# Mutations in a minibinder against an Actinoplanes STAS domain-containing protein

The target is a STAS domain-containing protein from Actinoplanes.

Target sequence: MAEHPSGIIVDLRDLNDLDAASTSMWLAASRAASLLRPPAQLVLSMPPTRRLASHLRRLGAVRFLPIYPTVEQARVAVASRLPPSGGG

Starting binder sequence: SISIDENGNPIGFIDEFELTEEDKKELEEQKESLPEEIREILDDMEETIDELGDLSEEQISLMYGVILAIIEFALQ

Predicted complex (target, then binder):
């Protein structure tokens, strides 16, 4: 009866900072995941100081593509559908 | 890769991924069985990866890992 949404957690903490130009790829991934049946929530895990993270927040995109500092916070949010935390 | 949480819900974890040519071939084959709207989005993602040009091997592999995870969820 009670079904939880699926999630896809992308751990970017160990990768070099991605260029803001990659933003369209991440937004497309989020859109594709939302078209799944049942829908999946795509979330990113990376330090809030990453250029990609700052760019996505500046665009107001975190409503569709939430960002969390740690994988554990991302896991909790996906399981409970919490909005992304506002500060580090 | 895809794991199951404590409630039985599938969760994909994409952190490090070794992308092979066989993975790319499987991606192309599996993509053809997807709804067209999803397939078009995945095609756009692949094109974006090619156009970015400055990606490391690890970054490319991780982005493809995301594509593969979406495909796996779509086919389950």
């Amino acid at each position: 009866m009670a079904e939880h949404p699926s999630g896809i957690i992308v751990d970017l903490r160990d990768l070099n900072d991605l260029d803001a130009a990659s933003t369209s790829m991440w937004l497309a991934a989020s859109r594709a995941a939302s078209l799944l049946r049942p829908p999946a929530q795509l979330v990113l895990s990376m330090p809030p100081t990453r250029r990609l993270a700052s760019h996505l927040r500046r665009l107001g995109a975190v409503r569709f593509l939430p960002i969390y500092p740690t994988v554990e916070q991302a896991r909790v949010a996906v399981a409970s559908r919490l909005p992304p935390s506002g500060g580090g | 890769s895809i794991s199951i949480d404590e409630n039985g819900n599938p969760i994909g974890f994409i952190d490090e991924f070794e992308l092979t040519e066989e993975d790319k071939k499987e991606l192309e084959e599996q993509k053809e069985s997807l709804p067209e709207e999803i397939r078009e989005i995945l095609d756009d993602m692949e094109e974006t990866i090619d156009e970015l040009g400055d990606l490391s091997e690890e970054q490319i592999s991780l982005m493809y890992g995301v594509i593969l995870a979406i495909i796996e969820f779509a086919l389950q």

Nothing here was measured; all structures and outcomes are computed predictions.

## Design 1

The binder's third helix receives Q to E at position 59 and F to I at position 73. Q59 touches target L18 and hydrogen-bonds to the target N16 backbone; F73 contacts target I8, L36 and A40. Against the starting incumbent, the pair likely ties on binding and is dropped.

E59 loses the hydrogen bond and I73 loses target A40, while the binder's first strand replaces its second in pairing with the target. The contacts do not explain the tie.

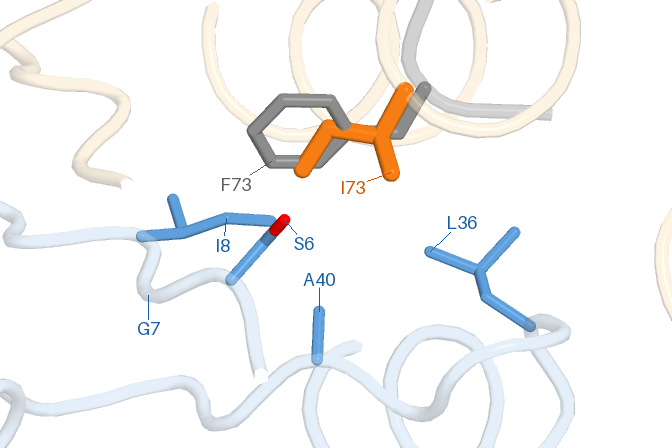
F to I at position 73 near target I8, L36 and A40, with the old side chain gray, the new one orange and target residues blue. In every panel, a dashed line is a polar contact in that particular model; the text follows the consensus of the predictions, so the two can differ.

## Design 2

The mutations are F to V at position 13, where the second strand meets target I9 and V71, and E to K at position 32, away from the interface. Together they tend to leave predicted binding alone, and neither is kept.

V13 retains both contacts, so a ring seems unnecessary there.

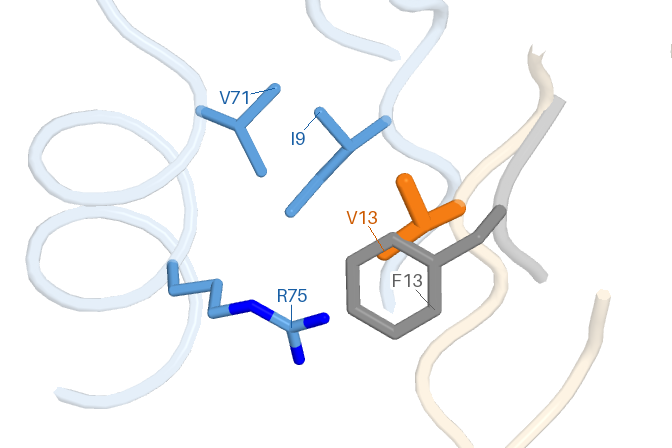
F to V at position 13 near target I9, V71 and R75.

## Design 3

This design combines N to Y at position 9, beside target H4, with E to R at position 58, against target L15. Afterward, predicted affinity is about the same, and the incumbent stays.

Y9 still meets target H4, while R58 only grazes target D14 and L15. Both positions appear tolerant.

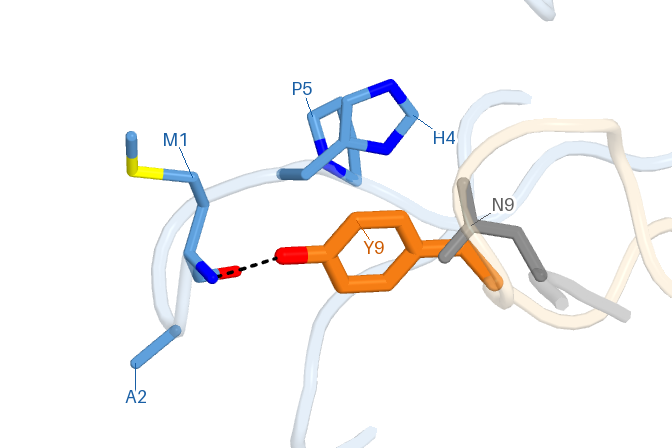
N to Y at position 9 near target H4 and P5.

## Design 4

The second helix takes I to Q at position 41 and L to V at position 42. I41 rests against target A28, R31 and A32; L42 brushes target A32. The modelled result is parity with the incumbent, which remains.

Q41 loses target A28 and V42 has no lasting contact, but a new hydrogen bond from binder T48 to target S24 may compensate.

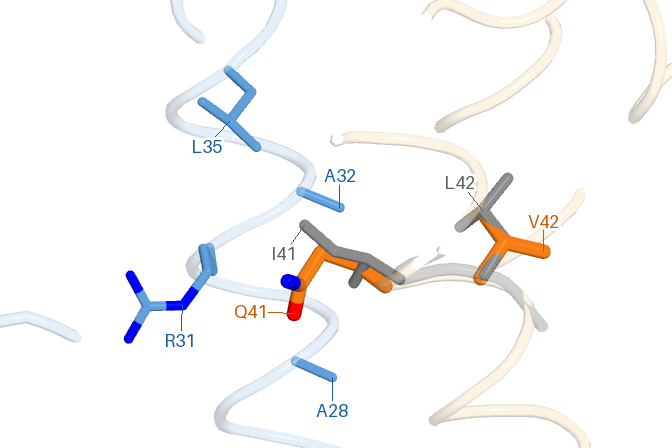
I to Q at position 41 and L to V at position 42 near target A28, R31 and A32.

## Design 5

The mutations are I to Y at position 14 and L to S at position 52. I14 touches target V10 and forms backbone hydrogen bonds with target I9 and D11; L52 covers target A21 and S22. In silico, affinity declines, and both are discarded.

Neither new residue holds a contact, and the binder shifts to pair through its first strand. Tyrosine may be too bulky, or serine too small and polar.

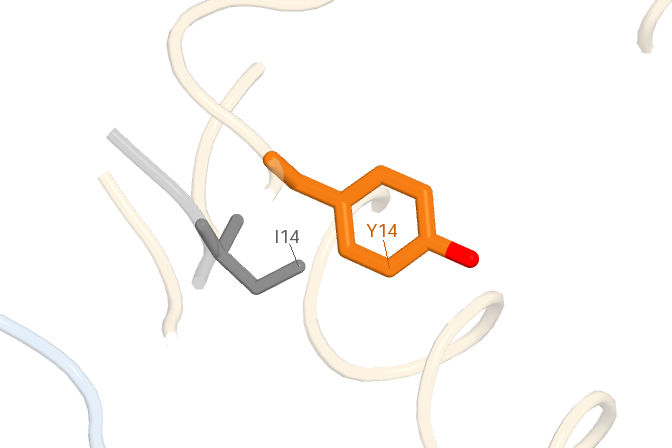
I to Y at position 14, with the binders superimposed and no target residue in range.

## Design 6

Here I to V at position 14, beside target V10, accompanies Q to D at position 59, beside target N16 and L18. Affinity is estimated to be higher than the incumbent's, and this design replaces it.

V14 preserves the strand pairing, as suits a β-branched residue. The shorter D59 keeps the hydrogen bond to the target N16 backbone and nestles against target L15 and N16. Either mutation could supply the gain.

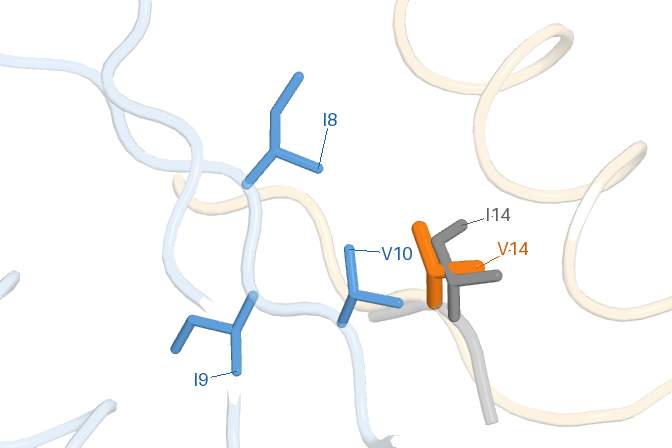
I to V at position 14 near target I8, I9 and V10.

## Design 7

The third helix takes L to F at position 62, which touches target V10 and L12, and I to V at position 70, which touches target A29, A32 and L36. Against the incumbent, the pair likely loses on binding and is dropped.

F62 additionally reaches target D11, L15 and W26, whereas V70 retains only target L36. The ring may crowd its site, or valine may leave a gap.

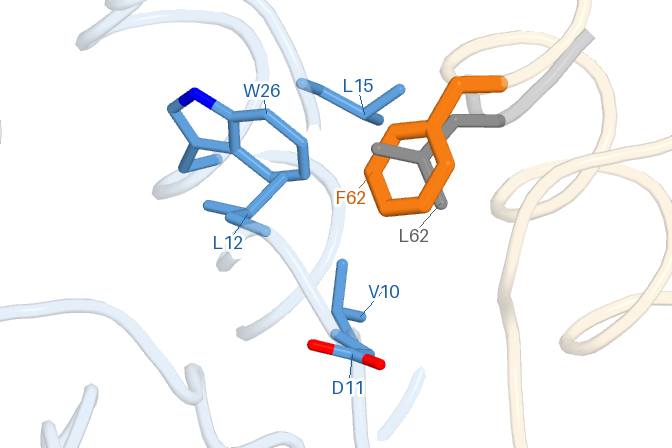
L to F at position 62 near target V10, L12, L15 and W26.

## Design 8

Consider V to E at position 14, paired with target I9 and D11, and I to M at position 70, against target A29, A32 and L36. Together they tend to worsen modelled binding, so the incumbent stays.

E14 loses its contacts as the binder repositions, and M70 trades target L36 for A33. As with tyrosine, position 14 may be unable to accommodate the replacement, though methionine could contribute.

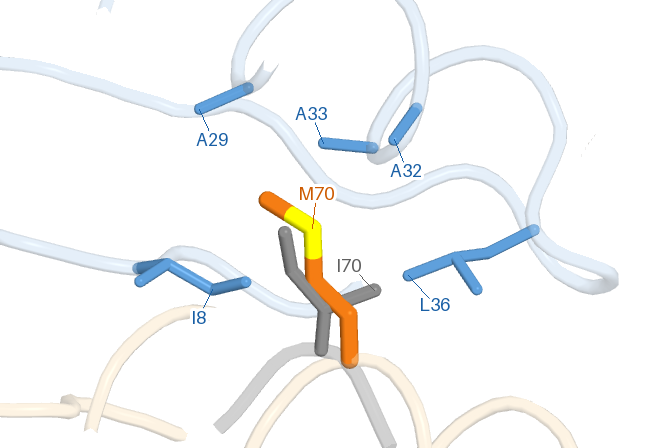
I to M at position 70 near target A29, A32, A33 and L36.

## Design 9

F to V at position 13, against target I9 and V71, joins F to M at position 73, against target S6, I8 and L36. Predicted affinity is essentially unchanged, and neither is retained.

V13 loses target V71, while M73 preserves the ring's contacts, suggesting that a long nonpolar chain can substitute.

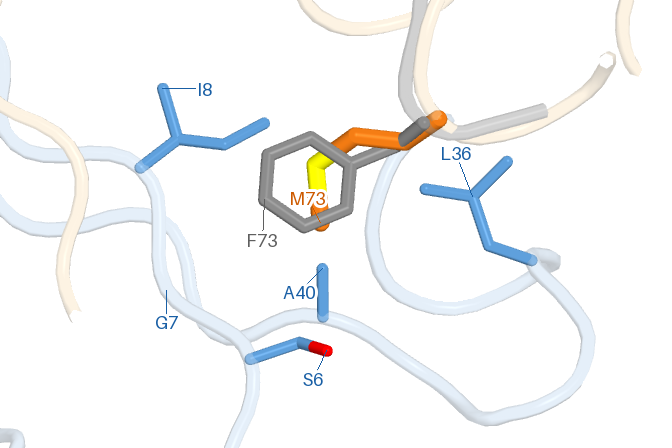
F to M at position 73 near target S6, I8 and L36.

## Design 10

The mutations are N to S at position 7, in a loop skimming target A79, and G to N at position 12, whose backbone hydrogen-bonds to target G7 and I9. The computed result is parity, leaving the incumbent in place.

S7 loses contact, N12 only brushes target I9, and binder V14 loses its strand pairing. These losses leave the tie unexplained.

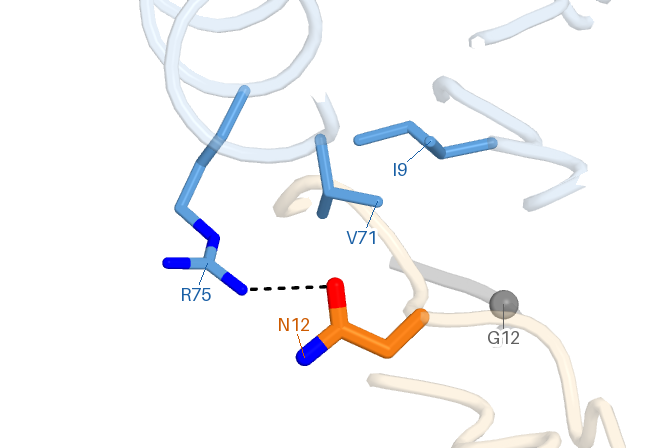
G to N at position 12 near target I9, V71 and R75, with the binders superimposed.

## Design 11

F to V at position 13, touching target I9 and V71, is combined with L to N at position 52, touching target A21 and S22. In silico, affinity falls sharply, and the design is discarded.

No reliable binding arrangement emerges. Because V13 is tolerated in designs 2 and 9, suspicion falls on N52; as in design 5, a polar residue replaces a potentially important nonpolar contact.

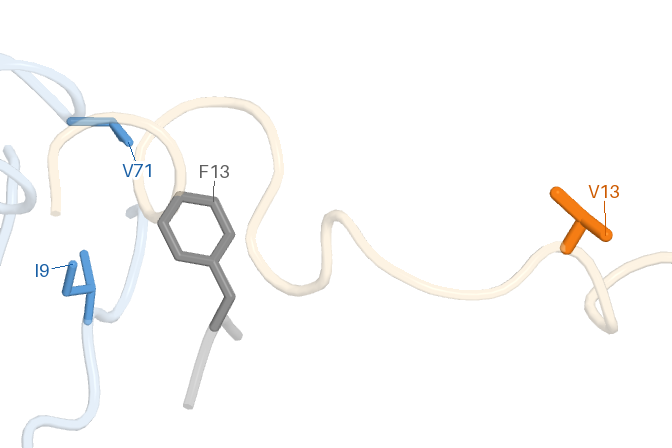
F to V at position 13 near target I9 and V71, overlaid on the incumbent's pose.

## Design 12

The mutations are I to Q at position 11, against target I9 and V78, and A to I at position 74, at the edge of target L36. Estimated affinity is lower than that of the incumbent, which remains.

I74 engages target L36, but Q11 loses contact and the binder shifts to first-strand pairing. Glutamine plausibly suits this nonpolar patch poorly, although added bulk at position 74 may also matter.

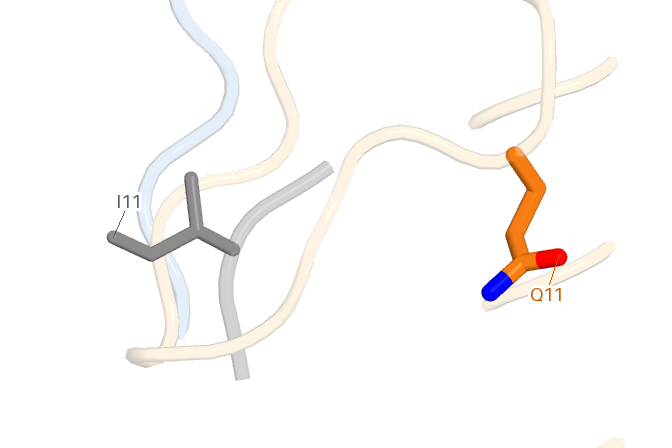
I to Q at position 11, with the binders superimposed and no target residue in range.

## Design 13

D to Q at position 59, beside target L15 and N16, accompanies A to L at position 69, just within reach of target I8. Against the incumbent, this likely loses on binding and is dropped.

Q59 keeps the hydrogen bond and regains target L18, while L69 presses against target I8. The result fits a preference for aspartate, but also crowding by leucine.

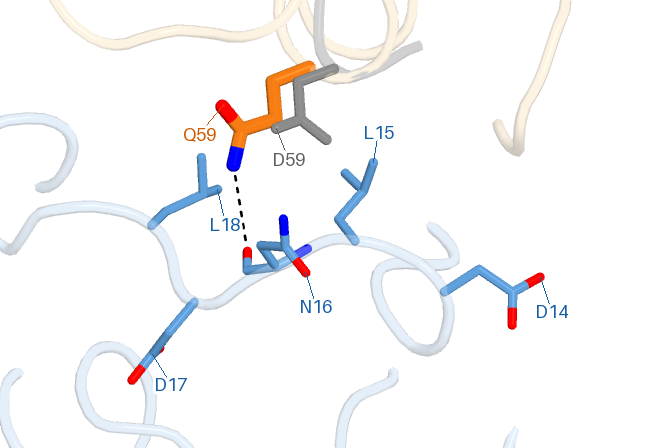
D to Q at position 59 near target L15, N16 and L18.

## Design 14

Consider I to L at position 11, against target I9 and V78, with E to K at position 37, against target L35. Together they tend to improve predicted binding, and this design becomes the incumbent.

L11 now touches target G7 and I9, binder F13 gains target D11, and K37 only skims target L35. Leucine may seat the strand better, or lysine may usefully reduce the binder's negative charge; their effects are not separated.

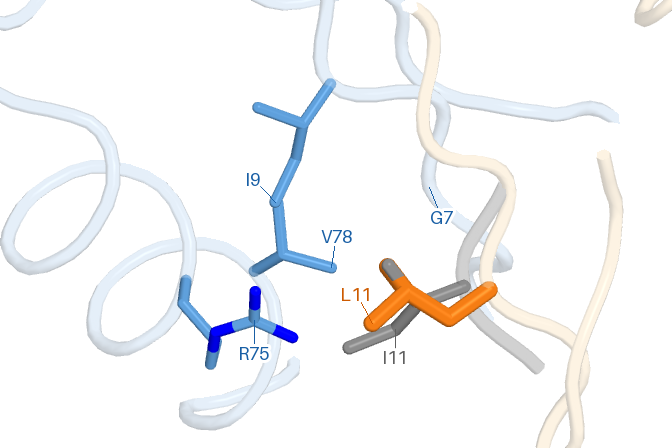
I to L at position 11 near target G7, I9 and V78.

## Design 15

The mutations are D to S at position 15, in a loop grazing target D11, and K to Q at position 24, off the interface. Predicted affinity stays about the same, and neither is kept.

S15 remains peripheral. Hydrogen bonds appear from binder N7 to the target A79 backbone and from binder S56 to target N16, without evident benefit.

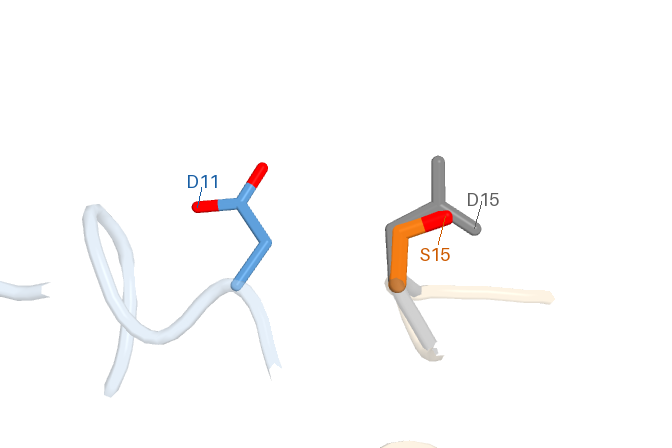
D to S at position 15 near target D11.

## Design 16

I to V at position 38, touching target L35 and L36, joins F to V at position 73, touching target S6, I8 and L36. The modelled result is a loss relative to the incumbent, which stands.

Both valines keep their partners, yet the binder moves and its G12 loses the strand hydrogen bonds. Shrinking both residues around target L36 may loosen the fit.

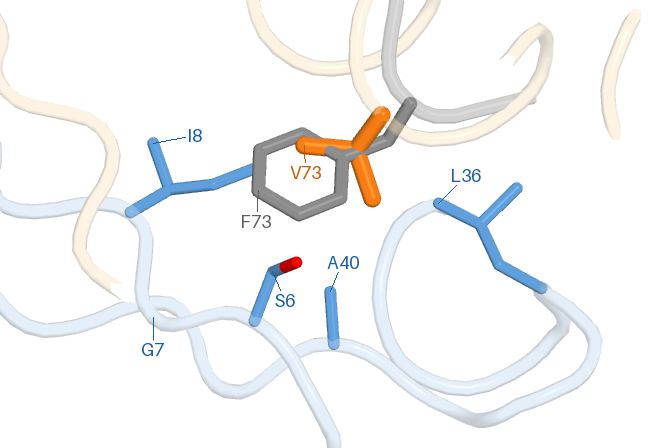
F to V at position 73 near target S6, I8 and L36.

## What the predictions favor

Design 14 is best overall, with predicted binding far better than the start. It carries L11, V14, K37 and D59.

Final binder sequence: SISIDENGNPLGFVDEFELTEEDKKELEEQKESLPEKIREILDDMEETIDELGDLSEEDISLMYGVILAIIEFALQ

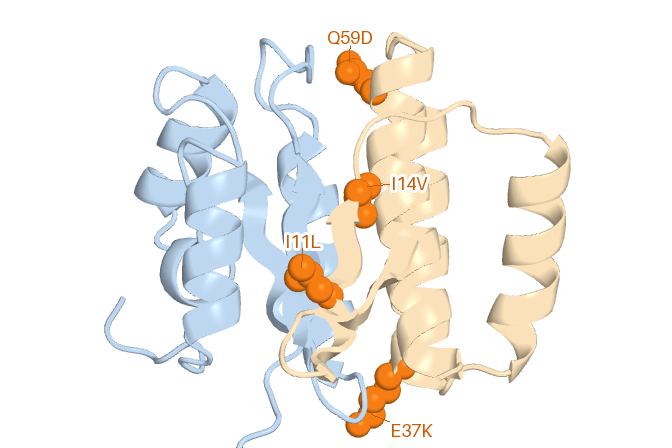
The final complex, with the target pale blue, the binder pale orange and the mutated side chains as orange spheres.

The predictions favor a binder strand paired with target G7, I9 and D11, with nonpolar leucine at position 11 and compact valine at position 14. Beside it, nonpolar helical side chains cover the target: binder I41 and M45 around target A28, L52 at target A21 and S22, L62, M63 and V66 around target L12 and W26, and I38, I70 and F73 around target L36. Aspartate at binder position 59 suits the target N16 backbone, and position 13 accepts phenylalanine or valine.

Although these mutations are only tested in pairs, the predictions argue against polar residues at binder positions 11 and 52, bulky or charged ones at 14, replacing I70, and shrinking 38 and 73 together. Extra bulk at 62, 69 or 74 adds contacts but appears only in designs predicted to bind less well.